A nanobody against an Aeromicrobium DUF3052 protein

A glutamate projecting from a helix was the most distinctive residue of the site on the target, a DUF3052 domain-containing protein from Aeromicrobium. Beside it ran a strand with backbone groups available for pairing. All structures and shifts in binding described here were computed, and none was measured.

Target sequence: MSTDVTNAEKLRISDGFVVWVIGTTVEETSLLDPMPEGAEMIETRDEEEPEPVDAAILFADERTQLADSFDEVLPQLGSIPVVWVAFPVHDDQIGEDAIQELVADYGWYAVESILLDDSFAALRIEQE

Starting nanobody (VHH) sequence: AVQLQASGGGFVQPGGSLRLSCAASGFTDDNIIFGWFRQAPGKEREFVSAITWVLGGMYYADSVKGRFTISRDNSKNTVYLQMNSLRAEDTATYYCAANEGYWLRKPEGYDYWGQGTQVTVSS

A model of the two together, with the target as the first chain:
Amino acid sequence: MSTDVTNAEKLRISDGFVVWVIGTTVEETSLLDPMPEGAEMIETRDEEEPEPVDAAILFADERTQLADSFDEVLPQLGSIPVVWVAFPVHDDQIGEDAIQELVADYGWYAVESILLDDSFAALRIEQE
Amino acid sequence: AVQLQASGGGFVQPGGSLRLSCAASGFTDDNIIFGWFRQAPGKEREFVSAITWVLGGMYYADSVKGRFTISRDNSKNTVYLQMNSLRAEDTATYYCAANEGYWLRKPEGYDYWGQGTQVTVSS
């Protein structure tokens, strides 16, 4: 059941979704393939008139990088229905505990945790 | 179907310690989350702690942070809750719960529930 589900489906990305990806590399964006029909990823948004998005995914490699990304995009996150932090599952400096501590300083908290594959997992975060 | 059996409750004086165990069977999904919840008489069931089975991420309610520790032993399919520095307000029936999805904190997101074990903190 979960083994037949795509990573995009695990992250609740549906047909036609616009997904804002933040702090990612080309290799990391392939994590979401295959995307549902009509769904697309965007890497940049217009600061003055940002297009609406259905989901945001912040890709985290280390604590400082995630903090910088979060500081930059924080004003826009509260209007986005689904916000994820994706991170590698190997034993490095970034993981569930570090992400929880970081987002708590901004009044956000982890509400869901899911394994995407052998290499990546994600936390869904919400504003208090 | 996932089956859960909680044990280890009892009577303890304030400042004391107890360890709860939750033996689990029947799960096949690595995306399983185990949680501890508690309910005092006349109150709603509240979140205490959760652990993600494969990743080992540990989540705590603010009221128990620093006093309670969740852990797991994957070889025994068992989750533990070490409760230290117990207070009268920790008195409740404690429930072990699981979901094969993604919810960490909401009791409504947990599909499987063990029977409760009573923890009573009284002088």
């Amino acid at each position: 059941m979960s083994t037949d589900v795509t990573n995009a489906e695990k992250l609740r990305i549906s047909d036609g979704f616009v997904v804002w990806v933040i702090g990612t590399t080309v290799e990391e964006t392939s994590l979401l393939d295959p995307m549902p029909e009509g769904a697309e990823m965007i890497e940049t948004r217009d600061e003055e008139e940002p297009e609406p998005v259905d989901a945001a995914i912040l890709f985290a490699d280390e604590r400082t990088q995630l903090a910088d990304s979060f500081d930059e995009v924080l004003p826009q996150l509260g209007s986005i229905p689904v916000v994820w932090v994706a991170f590698p599952v190997h034993d490095d400096q970034i993981g569930e505990d570090a992400i929880q501590e970081l987002v708590a300083d901004y009044g956000w908290y982890a509400v869901e945790s899911i394994l995407l594959d052998d290499s990546f997992a994600a936390l869904r975060i919400e504003q208090e | 179907a996932v089956q859960l059996q909680a044990s280890g409750g009892g009577f303890v004086q304030p400042g004391g310690s107890l360890r709860l165990s939750c033996a689990a069977s029947g799960f096949t999904d690595d995306n399983i989350i185990f949680g501890w919840f508690r309910q005092a008489p006349g109150k709603e069931r509240e979140f205490v702690s959760a652990i993600t089975w494969v990743l080992g991420g540990m989540y705590y309610a603010d009221s128990v942070k620093g006093r309670f520790t969740i852990s797991r032993d994957n070889s025994k399919n068992t989750v533990y809750l070490q409760m230290n520095s117990l207070r009268a307000e920790d008195t409740a029936t404690y429930y072990c719960a699981a979901n094969e999805g993604y919810w960490l904190r909401k009791p409504e997101g947990y599909d499987y529930w063990g029977q409760g074990t009573q923890v009573t903190v009284s002088s």

Residues were numbered sequentially along each chain, not by an antibody scheme. In the starting design, the binder's CDR2 loop surrounded that glutamate, Glu96, and hydrogen-bonded to it through Thr52, Tyr59 and the backbone of Gly57. CDR3 lay along the target strand from Tyr109 to Ser113, and CDR1 met it at Ile114. Each trial made one change to the incumbent, the best design up to that point, and was judged against it.

Trial 1. L104R put arginine in place of a CDR3 leucine that lay against the target's Ala110, Val111, Glu112 and Ser113 and shared a backbone hydrogen bond with Val111. The L104R variant was predicted to bind the target far worse, and the starting design stayed in place. No reliable arrangement of the complex emerged. A long, charged side chain was probably ill suited to a position pressed so closely against the strand.

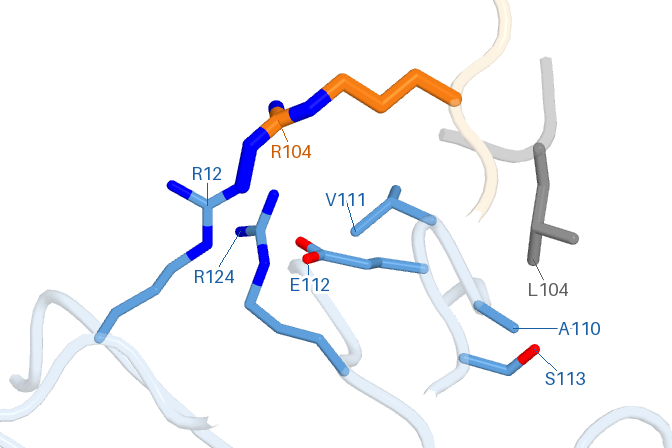
L104R, with the old side chain in gray, the new one in orange and target residues in blue, among them Ala110, Val111, Glu112 and Ser113. The close-ups each come from a single predicted structure, whose polar contacts are dashed; the text follows the consensus of the predictions, so the two can differ.

Trial 2. D30L exchanged a CDR1 aspartate, which only grazed the target's Leu115, for leucine. In terms of predicted binding, D30L was neither a gain nor a loss relative to the incumbent, and it was not kept. The leucine found no lasting contact with the target, which suggested that the position was too peripheral for added hydrophobic surface to be buried.

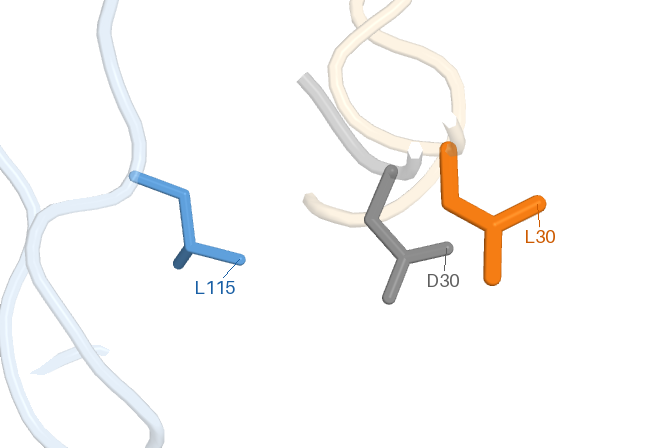
D30L beside the target's Leu115.

Trial 3. L104F placed an aromatic ring where the binder's leucine met the target strand from Ala110 to Ser113. With L104F present, the binder's hold on the target was expected to loosen greatly, and the change was dropped. The variant could not be placed on the target with confidence. Since phenylalanine preserved the nonpolar character of leucine, its greater size or flat shape was the likelier difficulty.

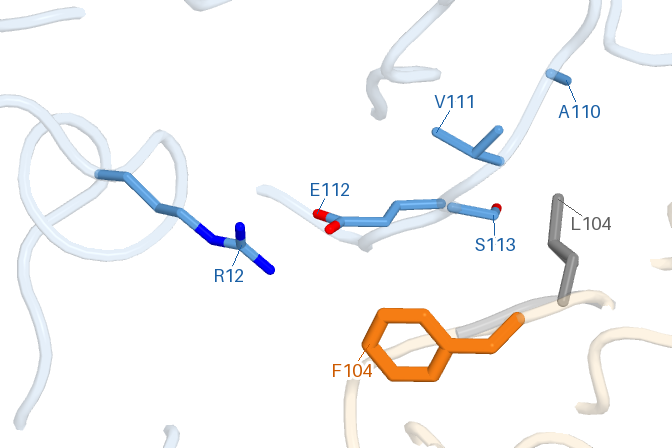
L104F laid onto the earlier design's pose, with the target's Arg12 and Ala110 to Ser113.

Trial 4. L55I substituted isoleucine for a CDR2 leucine nestled among the target's Val89, Glu96 and Leu115. The L55I variant was predicted to bind much worse and was set aside. Its position on the target was uncertain, so no new contacts could be assigned. Isoleucine has the same atoms as leucine but branches nearer the backbone, and that may have crowded the loop or spoiled the fit of the side chain's tip.

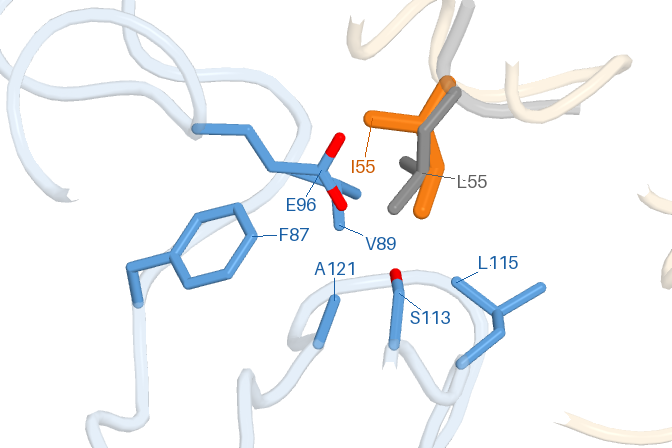
L55I among the target's Phe87, Val89, Glu96, Leu115 and Ala121.

Trial 5. Y59G removed the side chain of a CDR2 tyrosine that hydrogen-bonded to the target's Glu96 and rested against both Glu96 and Gln100. For computed binding, Y59G was a long step backward from the incumbent, which was retained. No dependable complex was obtained. Glycine could supply neither the ring's packing nor the hydroxyl's hydrogen bond, and its flexibility may have added to the cost.

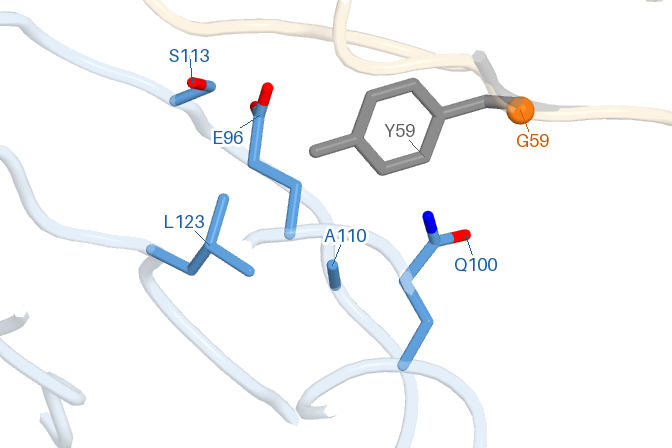
Y59G superimposed on the earlier design's pose, near the target's Glu96, Gln100 and Ala110.

Trial 6. R105W introduced tryptophan for a CDR3 arginine that leaned on the target's Tyr109 and hydrogen-bonded to the backbone of Ala110. With R105W in place, the binder's modelled hold tightened, and the variant became the incumbent. Trp105 packed against the target's Tyr109 and also Val111. The broad, rigid indole probably covered these largely nonpolar strand residues better than a flexible, charged side chain had.

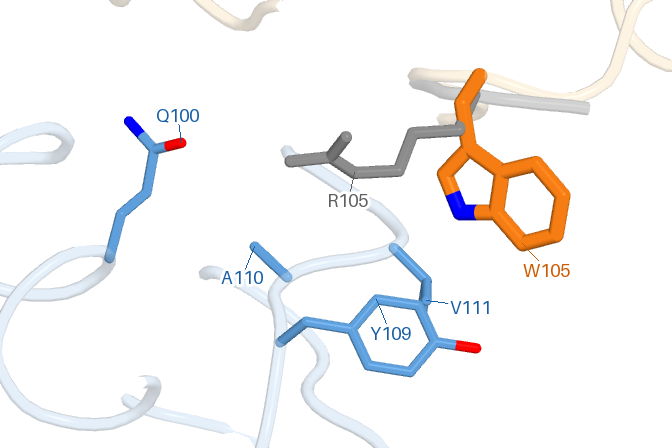
R105W with the target's Gln100, Tyr109, Ala110 and Val111.

Trial 7. L104R was made again, now next to Trp105, at a leucine that still touched the target from Ala110 to Ser113. This variant was predicted to bind far worse than the new incumbent and was discarded. Once more it had no well-defined place on the target. Better packing at the neighbouring position evidently could not offset the length or charge of arginine here.

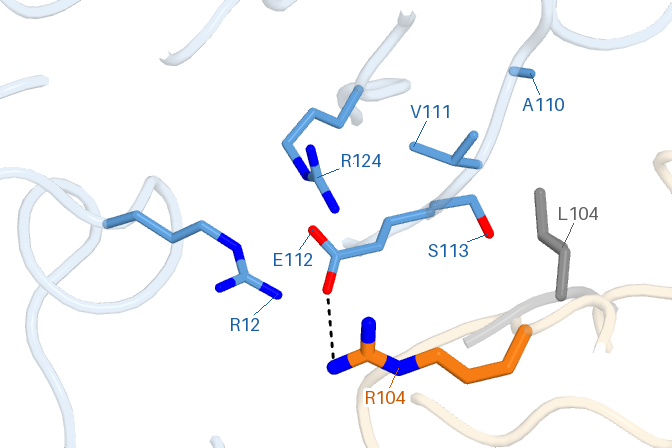
L104R with the target's Arg12, Ala110 to Ser113, and Arg124.

Trial 8. T28P put proline at a CDR1 threonine that had no persistent contact with the target. In predicted binding, T28P left the design about level with the incumbent and was not carried forward. The proline likewise stayed clear of the target. Its restriction of the backbone was apparently tolerated away from the interface, but brought no evident benefit.

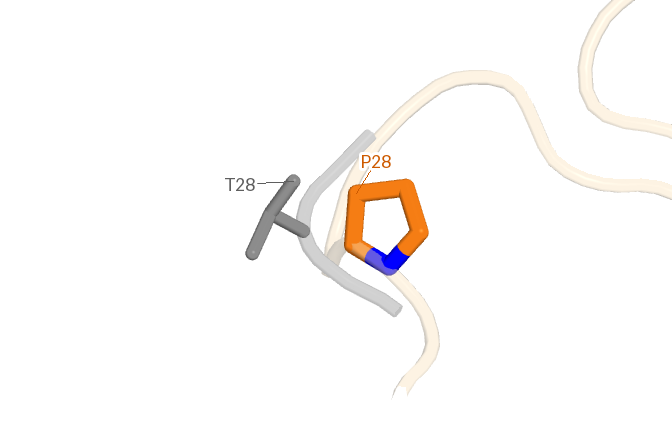
T28P, with no target residue near enough to be drawn.

Trial 9. W105F reduced the size of the CDR3 aromatic that covered the target's Tyr109 and Val111. With W105F present, the binder's hold was expected to stay about the same, so tryptophan remained. Phe105 reached the same target residues, although the binder's Leu104 lost its packing against the target's Ser113. The position therefore seemed to reward an aromatic surface without requiring the indole in particular.

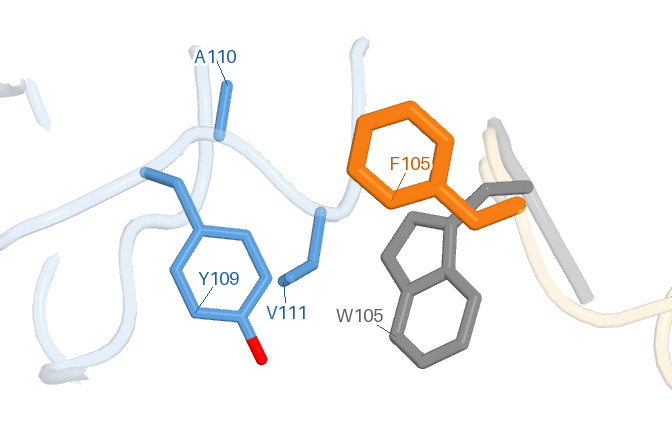
W105F beside the target's Tyr109, Ala110 and Val111.

Trial 10. V54W enlarged a CDR2 valine that sat against the target's Leu115. The V54W variant was computed to bind far worse, and valine was kept. No trustworthy binding geometry was found. The simplest inference was that a space suited to a small branched side chain could not take an indole without displacing the loop.

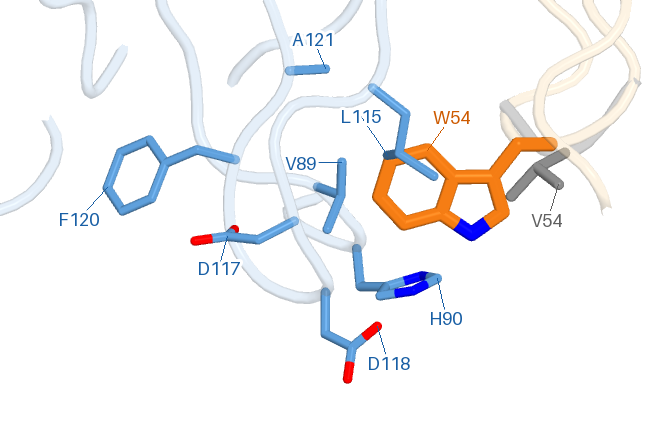
V54W laid onto the earlier design's pose, with target residues including Val89, His90, Leu115 and Phe120.

Trial 11. Y59I set an aliphatic side chain where the binder's tyrosine engaged the target's Glu96 and Gln100. In terms of predicted binding, Y59I was a large setback, and the incumbent stood. The complex was too uncertain for contacts to be read. As with glycine, the ring and hydroxyl were gone, and hydrophobic bulk alone appeared to be no substitute for them.

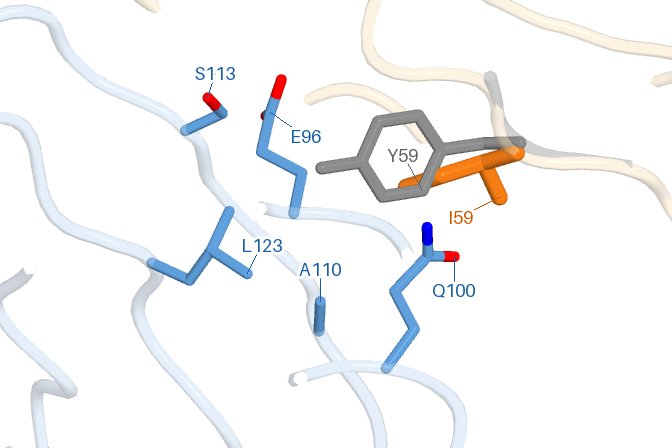
Y59I overlaid on the earlier design's pose, near the target's Glu96, Gln100 and Leu123.

Trial 12. W103E replaced a CDR3 tryptophan, which lay against the target's Glu112, with glutamate. Provided W103E was present, the binder's hold was predicted to tighten, and the change joined R105W in the incumbent. Glu103 merely brushed the target's Val111, so the contacts did not explain the gain. A polar residue may simply have suited a partly exposed position better than a large ring.

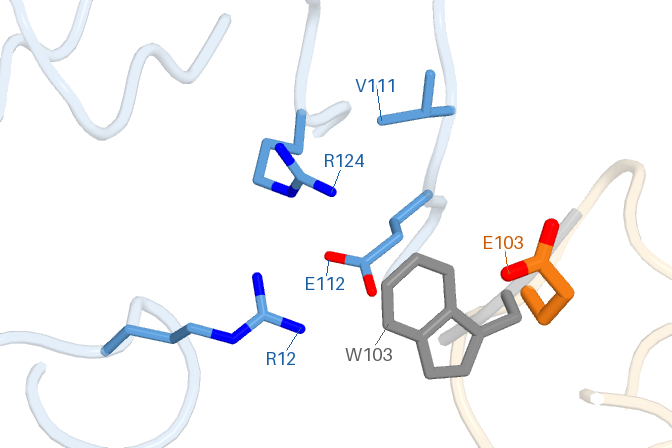
W103E with the target's Arg12, Val111, Glu112 and Arg124.

Trial 13. L104F was repeated between the binder's Glu103 and Trp105, where the leucine still spanned the target's Ala110 to Ser113. The variant was predicted to bind far worse and was not adopted. This time the contacts could be read. Phe104 kept the backbone bond to the target's Val111 and touched Val111 and Glu112, but no longer Ala110 or Ser113, and the binder's Tyr102 lost its backbone bond to Ser113. Glu103 gained a salt bridge to the target's Arg124 while approaching its like-charged Glu126. The ring had probably levered CDR3 partly off the strand.

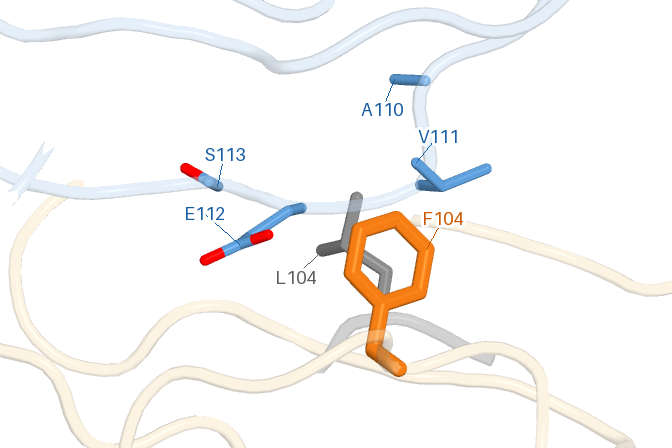
L104F against the target's Ala110, Val111, Glu112 and Ser113.

Trial 14. N31D converted a CDR1 amide to a carboxylate. In the incumbent, Asn31 touched the target's Ile114 and Leu115 and hydrogen-bonded to the backbone of Leu115. For modelled binding, N31D was a major step backward, and asparagine stayed. The variant settled into no convincing pose. Aspartate has nearly the same shape but lacks the amide's hydrogen-bond donor, and its charge was probably unwelcome against nonpolar residues on an acidic target.

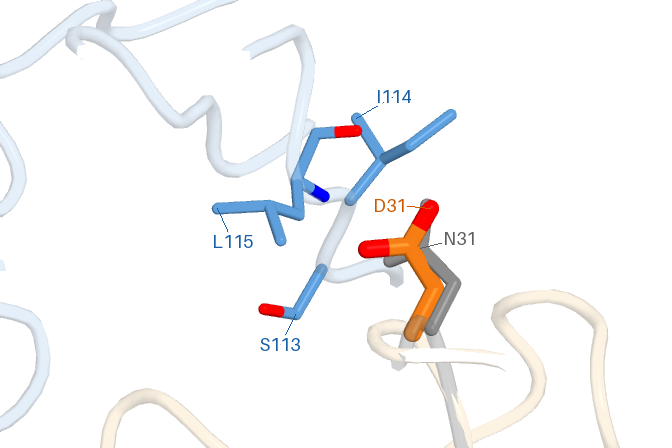
N31D placed on the earlier design's pose, with the target's Ser113, Ile114 and Leu115.

Trial 15. M58H brought histidine to a CDR2 position where methionine had engaged the target only through a backbone hydrogen bond to Gln100. With M58H present, the binder's predicted hold tightened greatly, and this variant became the incumbent. His58 kept that bond and hydrogen-bonded to the target's Asp97 through both backbone and side chain. Elsewhere, the binder's Tyr102 gained packing against the target's Trp84, while Leu104 lost its backbone bond to the target's Val111. The gain most plausibly came from giving another helix carboxylate a polar partner.

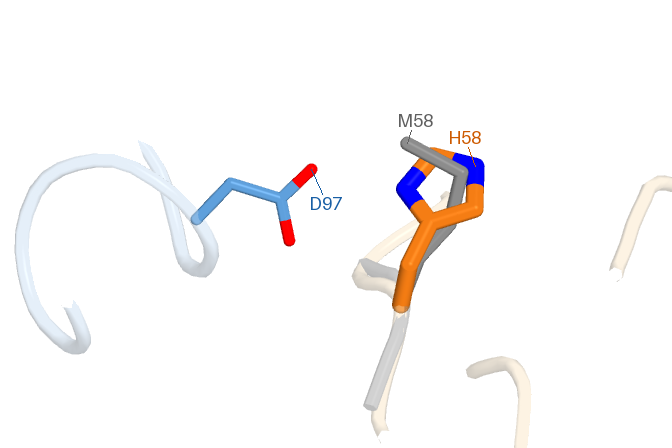
M58H beside the target's Asp97.

Trial 16. Y102W enlarged a CDR3 tyrosine that touched the target's Lys10, Arg12, Trp84, Glu112 and Ile114, hydrogen-bonded to the backbone of Lys10, and paired its own backbone with that of Ser113. The Y102W variant was predicted to bind worse, and tyrosine was retained. Trp102 preserved the backbone pairing and added a hydrogen bond to the target's Glu112, but lost contact with Lys10 and Trp84. The new bond apparently did not repay the loss of the phenol's fit.

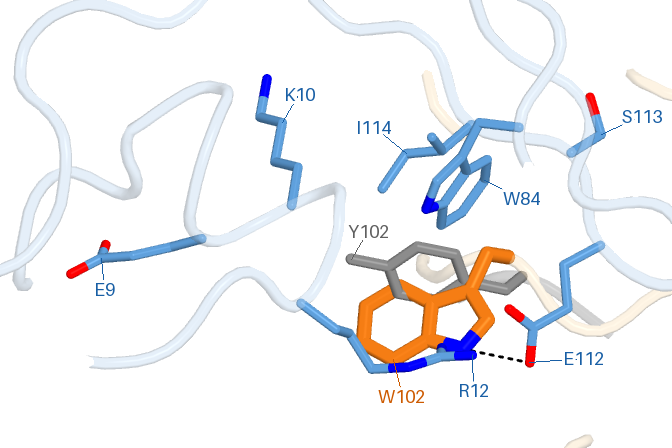
Y102W among target residues including Lys10, Arg12, Trp84, Glu112 and Ile114.

Trial 17. Y59S kept a hydroxyl but removed the ring of the binder's tyrosine, which still bonded to the target's Glu96 and lay against Gln100. In terms of predicted binding, Y59S fell far behind the incumbent and was not kept. No reliable pose resulted. Together with glycine and isoleucine, serine suggested that the ring was needed both as a packing surface and to carry the hydroxyl within reach of the carboxylate.

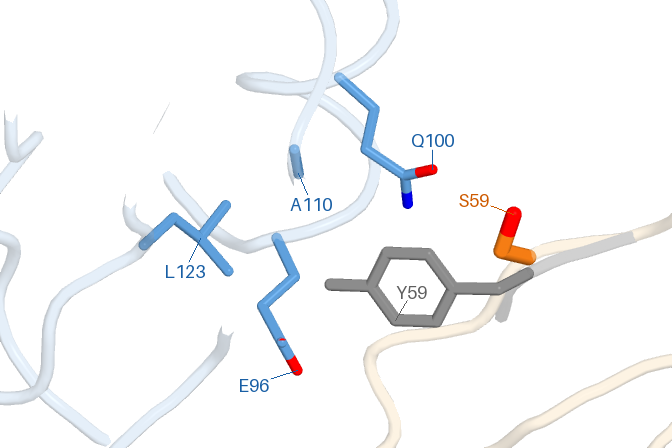
Y59S laid onto the earlier design's pose, with the target's Glu96, Gln100, Ala110 and Leu123.

The best design overall carried M58H, W103E and R105W. It was predicted to bind far better than the starting design, and its interface was modelled with confidence.

Final sequence: AVQLQASGGGFVQPGGSLRLSCAASGFTDDNIIFGWFRQAPGKEREFVSAITWVLGGHYYADSVKGRFTISRDNSKNTVYLQMNSLRAEDTATYYCAANEGYELWKPEGYDYWGQGTQVTVSS

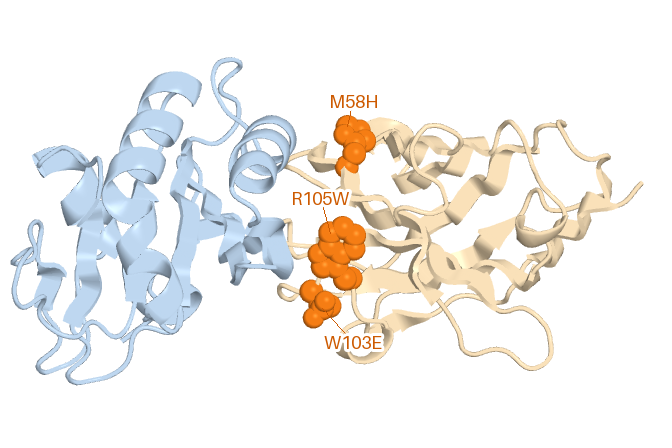
The whole final complex, with the target in pale blue, the binder in pale orange and the side chains that differ from the start as orange spheres.

The predictions favored a binder that met the target's acidic helix with hydrogen bonds and its strand with closely fitted, mostly nonpolar side chains. At the helix, this meant tyrosine at binder position 59 for Glu96 and histidine at 58 for Asp97, supported by Thr52 and Gly57, which were never varied. Along the strand, it meant leucine at 104, tryptophan or phenylalanine at 105, a neutral amide at 31, and tyrosine at 102 reaching across to the target's Lys10 and Trp84. The binder's Val54 and Leu55 covered the nonpolar patch around the target's Val89 and Leu115. Glutamate was preferred to tryptophan at binder position 103, for unclear reasons, while the changes at 28 and 30 mattered little.

The predictions disfavored extra bulk at binder positions 54, 102 and 104, aspartate at 31, arginine at 104, earlier branching at 55, and every replacement tried for Tyr59. Where a side chain already fitted closely, even a chemically conservative change could carry a large predicted cost in binding.